Designing a minibinder against acylphosphatase

A tyrosine on a helix of acylphosphatase is the landmark of the site studied here, which also takes in arginines and a glycine-rich loop. The binder is a helical miniprotein of 86 residues. All structures and binding outcomes below come from computation, and none has been measured.

Target sequence: MPNSTPQSQLIRAHVFVTGRVQGVGFRYSTVDTASQLGLTGWVRNLPDGRVEAVFEGVRDIVEDMVRWCHAGPPAAVVQDVAVEYEEPEGLRGFEVKRLVK

Starting binder sequence: SLVFEILRAVRAGDEEEVRRLLEELKNVESVSESEVEAIVDLAKEAVHSGDAEATQNLVTALKILKNRGAGTSIGELAEEYYELFG

Predicted starting complex, target first:
Amino acid sequence: MPNSTPQSQLIRAHVFVTGRVQGVGFRYSTVDTASQLGLTGWVRNLPDGRVEAVFEGVRDIVEDMVRWCHAGPPAAVVQDVAVEYEEPEGLRGFEVKRLVK
Amino acid sequence: SLVFEILRAVRAGDEEEVRRLLEELKNVESVSESEVEAIVDLAKEAVHSGDAEATQNLVTALKILKNRGAGTSIGELAEEYYELFG
């Protein structure tokens, strides 16, 4: 369904989550939650200990996902969620982004 | 199977037994796809319940399987889940 939504109805949130957010299932929970909400995008761990994500979808749903990031999974301790809104790319699916090599 | 012994020890919170069994896992002859999926299922449960210790133990199991199975289908499956949960 996200792939069939006209791009003019999409927004894109680019998110950086700071705190105890790695090793607590944050990426798994992000994929699970974003997929349930019908969002597209990706999530990855950064070497500095943050989690970075991109969410594309309908505004209200993307905003719900950003709100979720302020809590994360139960074992996470989120200190900050930095959000920048960008032009959507029309991403398909939701995945964990790997470091190339 | 060693994997199911690990899962029982994790569910029981038996940290010393988990540590011992994880060390044994490094030398196990073979692990099935269903055993990898059982590890993953418990990891999902641990994340949802906020059990960080169980989560880390299961991530360690996935890491061991990916390292010993590099280039095999089971090792690649373990690596995919390790990236998801690690």
């Amino acid at each position: 369904m996200p792939n069939s939504t006209p791009q003019s109805q999409l927004i894109r949130a680019h998110v950086f989550v700071t705190g105890r957010v790695q090793g607590v299932g944050f990426r798994y929970s992000t994929v699970d939650t974003a997929s349930q909400l019908g969002l597209t995008g990706w999530v990855r761990n950064l070497p500095d200990g943050r989690v970075e994500a991109v969410f594309e979808g309908v505004r209200d749903i993307v905003e719900d996902m950003v709100r979720w990031c302020h809590a994360g999974p139960p074992a996470a301790v989120v200190q900050d969620v930095a959000v920048e809104y960008e032009e959507p790319e029309g991403l398909r699916g939701f995945e964990v982004k790997r470091l190339v090599k | 199977s060693l994997v199911f012994e690990i899962l029982r020890a994790v569910r029981a919170g038996d940290e010393e037994e988990v540590r011992r069994l994880l060390e044994e896992l490094k030398n196990v002859e073979s692990v099935s796809e269903s055993e990898v999926e059982a590890i993953v299922d418990l990891a999902k449960e641990a994340v949802h319940s906020g059990d960080a210790e169980a989560t880390q133990n299961l991530v360690t199991a996935l890491k061991i399987l990916k390292n010993r199975g590099a280039g095999t289908s089971i090792g690649e499956l373990a690596e995919e889940y390790y990236e998801l949960f690690g």

At the start, binder residues Lys44, Val47 and His48 of helix 3 and Leu84 and Phe85 of helix 5 gather around that tyrosine, the target's Tyr28. The binder's Gln56 hydrogen-bonds to the backbone of target Gly23, and the backbones of its Glu83 and Gly86 bond to target Arg27. Each variant is made from, and compared with, the best design so far, called the working design.

1. The variant puts alanine in place of Lys44, which rests against target Tyr28, and arginine in place of Glu83, whose backbone bonds to target Arg27. Predicted affinity is far lower, and the binder can no longer be placed reliably. Alanine may leave the tyrosine less covered, or the new positive charge may repel the target's arginines, but the two swaps cannot be separated here.

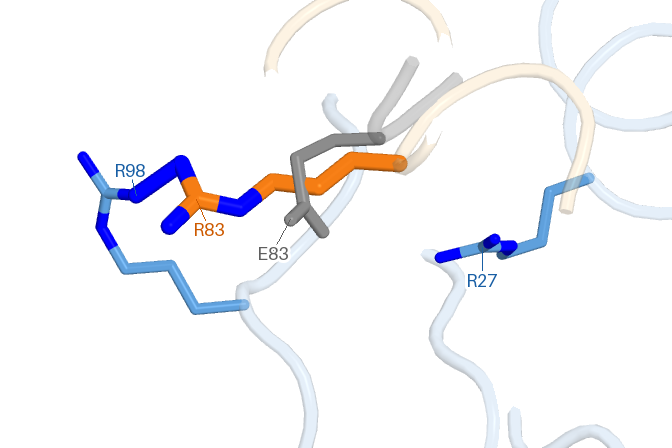
Arginine in place of Glu83 near target Arg27 and Arg98, with the old side chain gray, the new one orange and target residues blue. The close-ups each come from a single predicted structure, whose polar contacts are dashed; the text goes by what most predictions agree on, which may be fewer bonds.

2. Tyrosine goes in place of Glu83, the helix 5 residue whose backbone bonds to target Arg27. Predicted affinity is about the same, so the swap is not kept. The backbone bond survives, the ring lies against target Arg98, and binder Glu79 gains a salt bridge to that arginine. Added contacts do not always add up to a predicted gain.

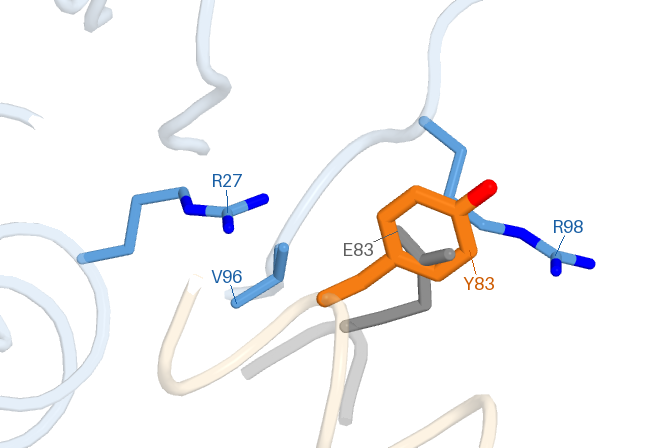
Tyrosine in place of Glu83, with target Arg27, Val96 and Arg98.

3. Leucine in place of Gly69 changes a helix 4 position that has no lasting contact with the target. The predicted effect is neutral, and glycine stays. Leucine finds no steady partner on the target either, which probably explains why the extra bulk matters so little.

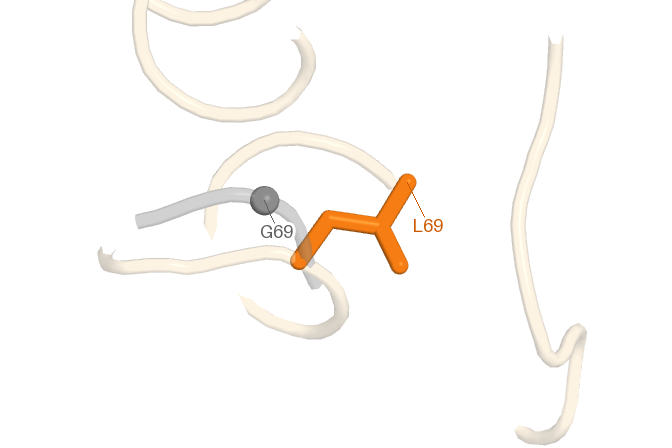
Leucine in place of Gly69, with no target residue near enough to show.

4. This variant has arginine in place of Glu80, which only grazes target Arg98 from helix 5. Predicted affinity is essentially unchanged, and the working design stands. The new arginine makes no stable target contact, while binder Glu79 and Glu83 both gain salt bridges to Arg98. Those pairings may be offset by a less favorable overall charge near the target's arginine.

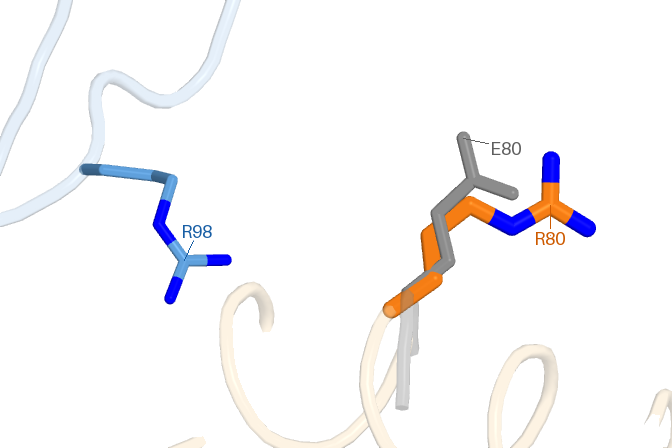
Arginine in place of Glu80, with target Arg98.

5. Isoleucine goes in place of Gly50, a residue in the loop after helix 3 that brushes target Pro74 and Ala75. The swap is expected to hurt and is dropped. Isoleucine keeps only a faint contact with Pro74, and binder His48 loses both its hydrogen bond and its packing with target Tyr28. A change in the loop seems to disturb the end of the neighboring helix.

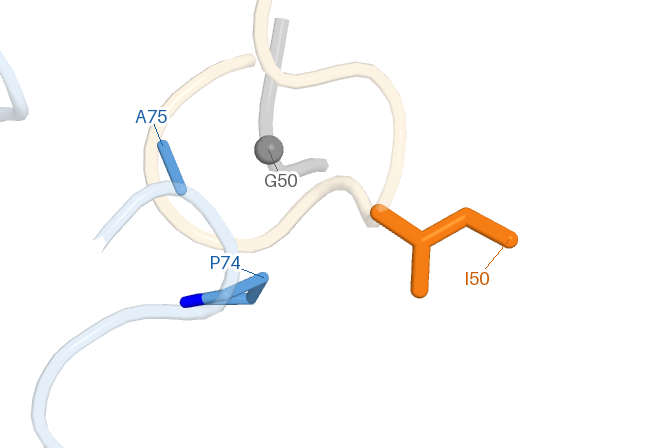
Isoleucine in place of Gly50, with target Pro74 and Ala75.

6. Histidine in place of Val47 alters a helix 3 residue that sits against target Gly25 and Tyr28. Predicted affinity decreases sharply, so valine remains. No dependable bound structure emerges. A plausible reading is that the space beside the target's glycine suits a compact nonpolar group and cannot take a larger, polar ring.

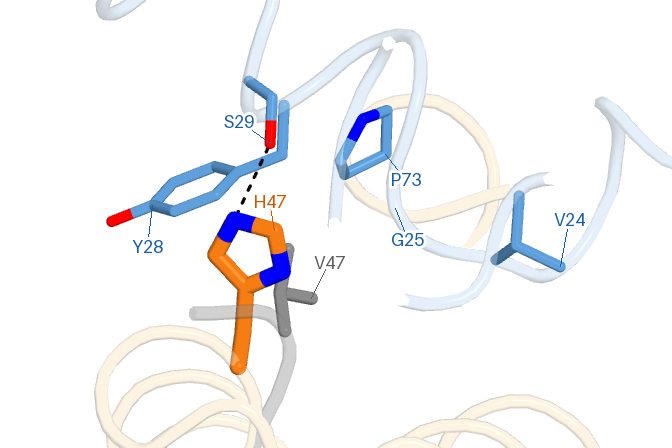
Histidine in place of Val47, with target Val24, Gly25, Tyr28, Ser29 and Pro73.

7. Phenylalanine goes in place of Leu84, which packs against target Tyr28 and shares a backbone-to-backbone hydrogen bond with it. The predicted effect is negative, and leucine is retained. Phenylalanine preserves both interactions and also reaches target Val31 and Val96, so the contacts do not explain the loss. The larger ring may fit only with some strain.

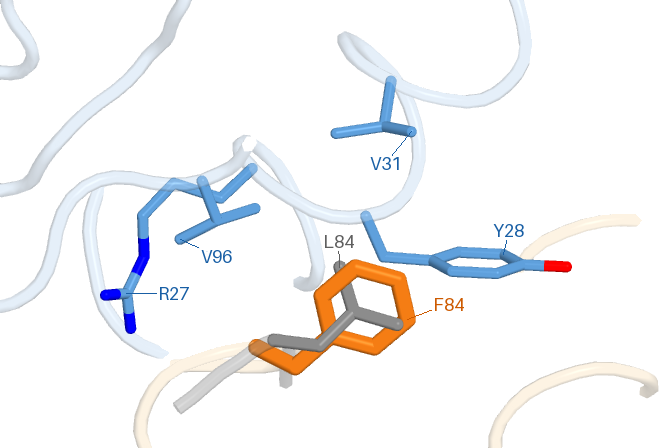
Phenylalanine in place of Leu84, with target Arg27, Tyr28, Val31 and Val96.

8. The variant carries serine in place of Phe85, a helix 5 residue that leans on target Tyr28. Predicted affinity is much lower, and the swap is discarded. The modelled complex is too uncertain to read contacts from, but a small polar side chain probably cannot replace the broad nonpolar surface that phenylalanine offers the tyrosine.

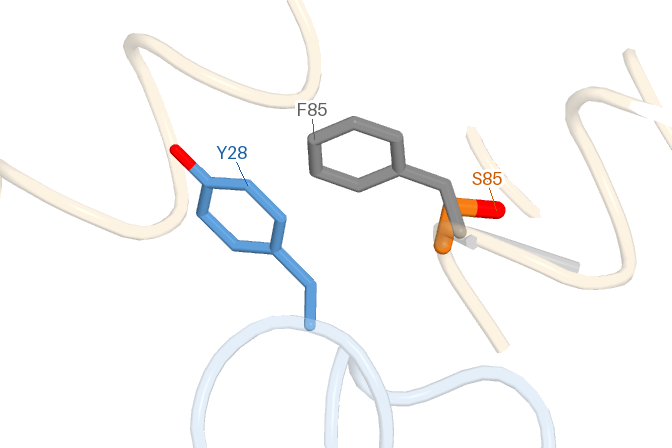
Serine in place of Phe85, with target Tyr28.

9. Serine goes in place of Gly50, the loop residue lightly touching target Pro74 and Ala75. This is expected to hurt badly, and glycine stays. The binder has no trustworthy placement on the target. Since serine fares worse than the bulkier isoleucine, size alone is no explanation. The loop may need a backbone shape that glycine adopts more easily than other residues.

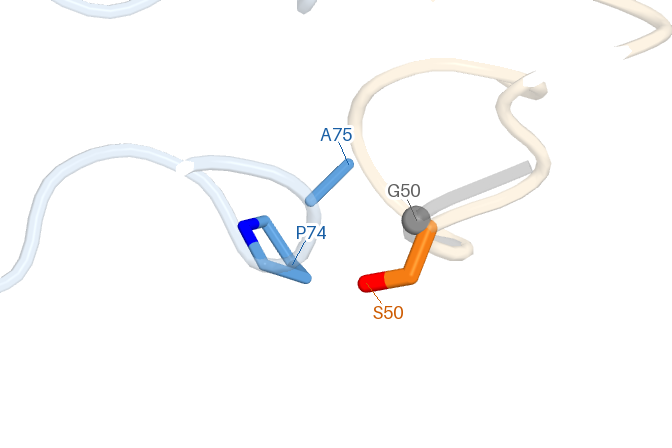
Serine in place of Gly50, overlaid on the working design's pose, with target Pro74 and Ala75.

10. Valine in place of Glu33 changes a part of helix 3 with no steady hold on the target. Predicted affinity stays about level, and the swap is not adopted. Valine also remains out of contact. Elsewhere, binder Gln56 settles against target Gly23 and binder Glu79 pairs with target Arg98, without evident benefit.

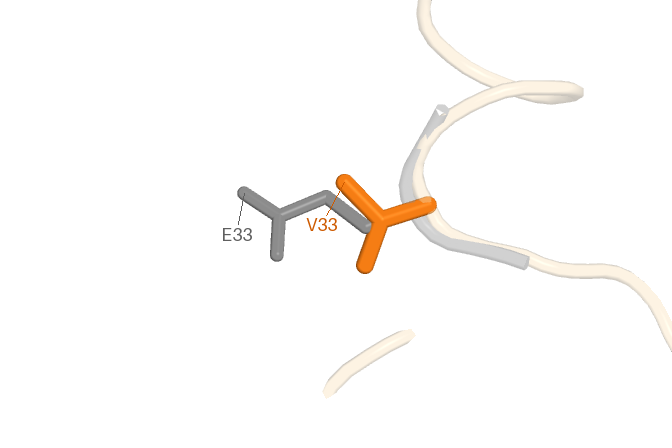
Valine in place of Glu33, with no target residue in range.

11. Two swaps come together: alanine in place of Ser49 on helix 3, which grazes target Pro74, and valine in place of Thr55 on helix 4, which grazes target Gly23. Predicted affinity increases, and this becomes the working design. Ala49 has no stable target contact, and Val55 lightly touches target Gly23 and Gly25. Binder Leu84 gains packing with target Val31, while binder His48 loses its packing with Tyr28. Shedding hydroxyl groups may make the interface edge easier to bury or steady the helices, but neither swap can be credited alone.

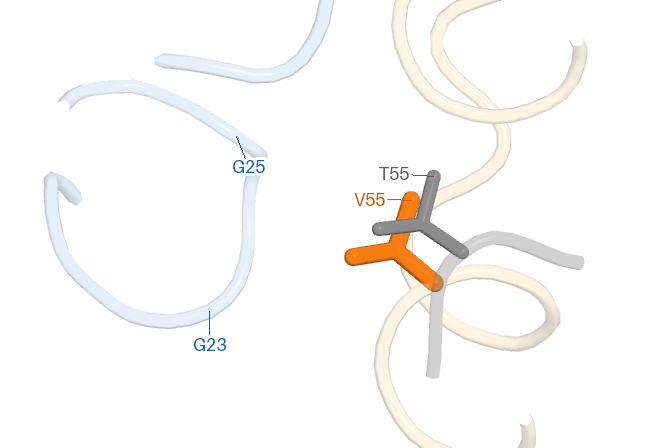
Valine in place of Thr55, with target Gly23 and Gly25.

12. Valine in place of Glu33 is now tried on the new working design, where the glutamate still lacks a steady target contact. The predicted effect is negligible, so glutamate remains. Valine does not engage the target here either, and the matching results in two backgrounds suggest that the position lies too far away to matter.

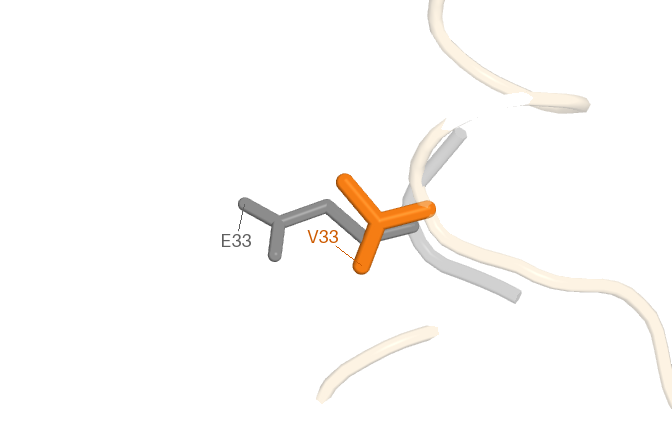
Valine in place of Glu33, with no target residue close enough to draw.

13. Aspartate goes in place of Glu79, a helix 5 residue in only glancing contact with target Arg98. The swap is expected to help and is carried forward. Asp79 forms a salt bridge with Arg98, and binder Glu83 gains one too. Similar bridges appear in variant 4 without a predicted gain, so their presence is not the whole story. The shorter, less flexible aspartate may hold the charge in a better position.

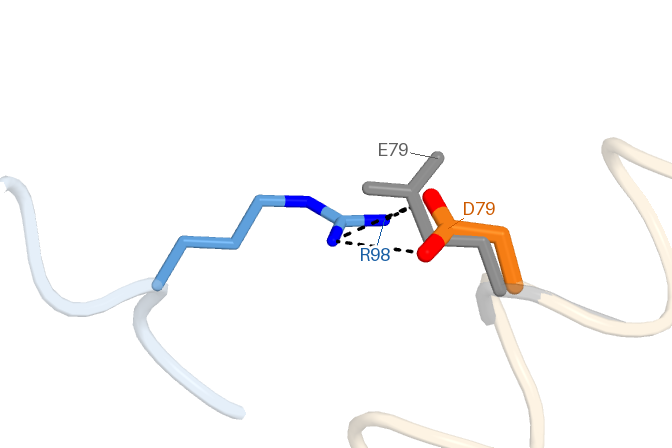
Aspartate in place of Glu79, with target Arg98.

14. The variant combines methionine in place of Glu83 with isoleucine in place of Leu84. By now Glu83 forms salt bridges with target Arg27 and Arg98, lies against Arg98 and bonds to Arg27 through its backbone. Leu84 contacts target Tyr28 and Val31 and has its backbone bond to Tyr28. Predicted affinity is lower, and neither swap is kept. The backbone bonds and the packing against Arg98 and Tyr28 persist, but methionine cannot form the salt bridges and isoleucine misses Val31. Either loss could be responsible.

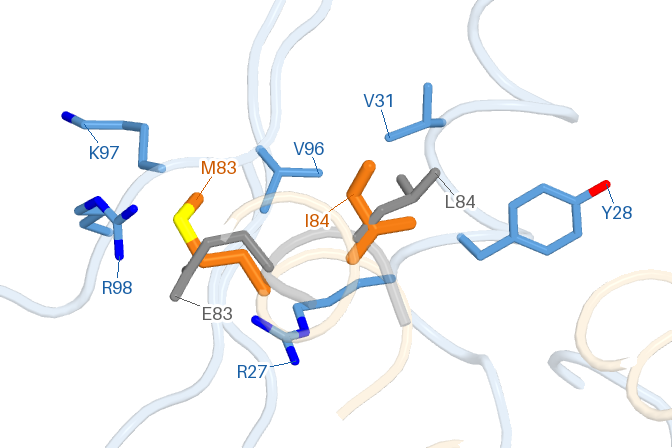
Methionine in place of Glu83 and isoleucine in place of Leu84, with target residues including Arg27, Tyr28, Val31 and Arg98.

15. Tryptophan goes in place of Val47, and valine in place of Phe85. Both original residues press against target Tyr28, and Val47 also meets target Gly25. The predicted effect is strongly negative, leaving the working design as it is. No reliable binding arrangement is found. Crowding at position 47 and lost surface at position 85 would fit variants 6 and 8, though the share of each is unknown.

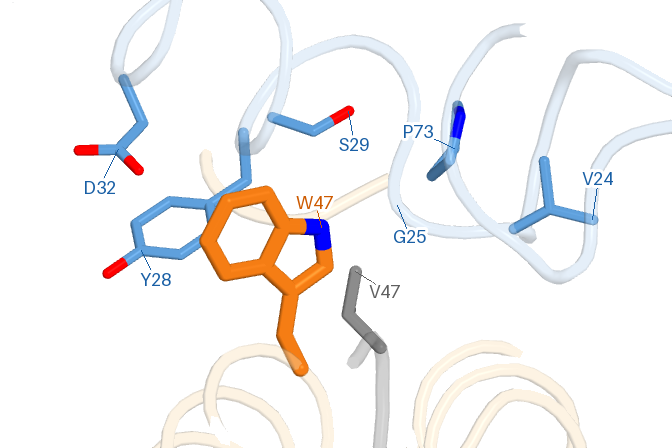
Tryptophan in place of Val47, with target residues including Gly25, Tyr28, Ser29 and Asp32.

16. Lysine in place of Asp79 reverses the charge of a residue that forms a salt bridge with target Arg98. Predicted affinity decreases, and aspartate is retained. Lysine brings a positive charge close to the positive arginine, and binder Glu83 loses its salt bridge to target Arg27. Trading attraction for repulsion is the likely cause.

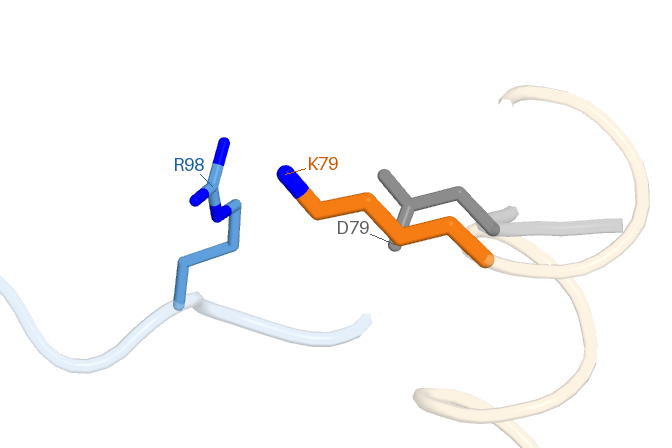
Lysine in place of Asp79, with target Arg98.

17. Asparagine goes in place of Gly86, the binder's C-terminal residue, whose backbone at this stage hydrogen-bonds to target Arg27 and Asn45. Predicted affinity is higher, and the swap is kept. Asn86 retains the bond to Asn45 and exchanges the one to Arg27 for a backbone-to-backbone bond with target Gly23. Because these bonds use the binder's main chain, the gain may come from how the chain end is seated.

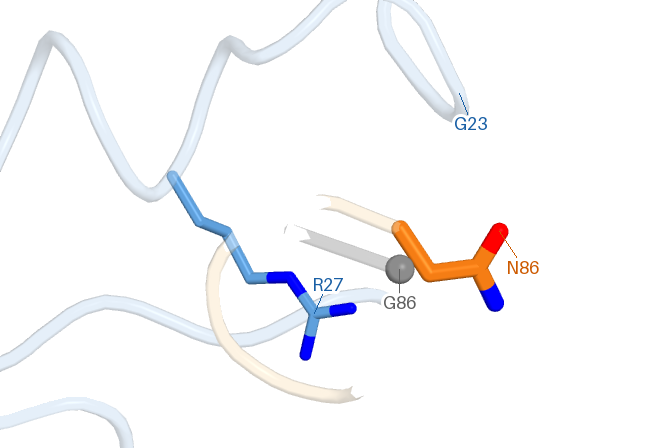
Asparagine in place of Gly86, with target Gly23 and Arg27.

Variant 17 is the best design overall. It carries alanine in place of Ser49, valine in place of Thr55, aspartate in place of Glu79 and asparagine in place of Gly86. Its predicted affinity is far higher than that of the starting design, and its interface is modelled with confidence.

Final binder sequence: SLVFEILRAVRAGDEEEVRRLLEELKNVESVSESEVEAIVDLAKEAVHAGDAEAVQNLVTALKILKNRGAGTSIGELADEYYELFN

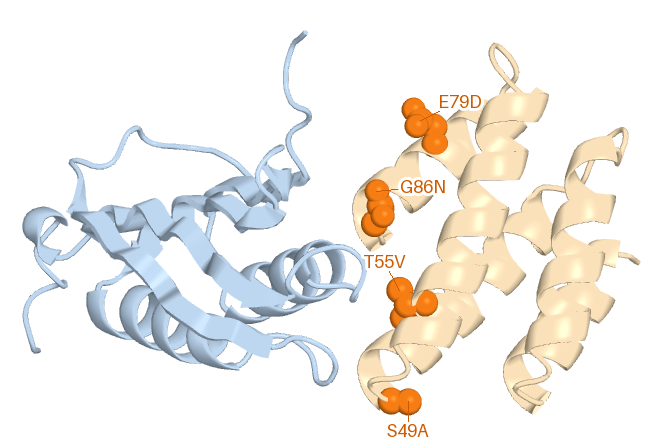
The whole final complex, with the target pale blue, the binder pale orange and the side chains that differ from the start as orange spheres.

The predictions favor a binder that closely surrounds target Tyr28. In the final model, binder Lys44, Val47, His48, Leu84 and Phe85 all pack against it, with hydrogen bonds from His48 and the Leu84 backbone. Among the residues tried, the preferences are a compact nonpolar valine at 47, leucine at 84 and an aromatic phenylalanine at 85. The case for Lys44 and His48 is less direct, since the first changes only in a pair and the second is never swapped.

Around that core, the predictions favor acidic side chains facing target Arg27 and Arg98, especially aspartate at binder position 79. Glutamate suits position 83, although tyrosine is tolerated there in the starting design. They also favor glycine at 50, the nonpolar pair Ala49 and Val55, and asparagine at 86, with its backbone bonded to target Gly23 and Asn45. They argue against large rings at 47 or 84, a small side chain at 85, a positive charge at 79 and replacement of the loop glycine at 50.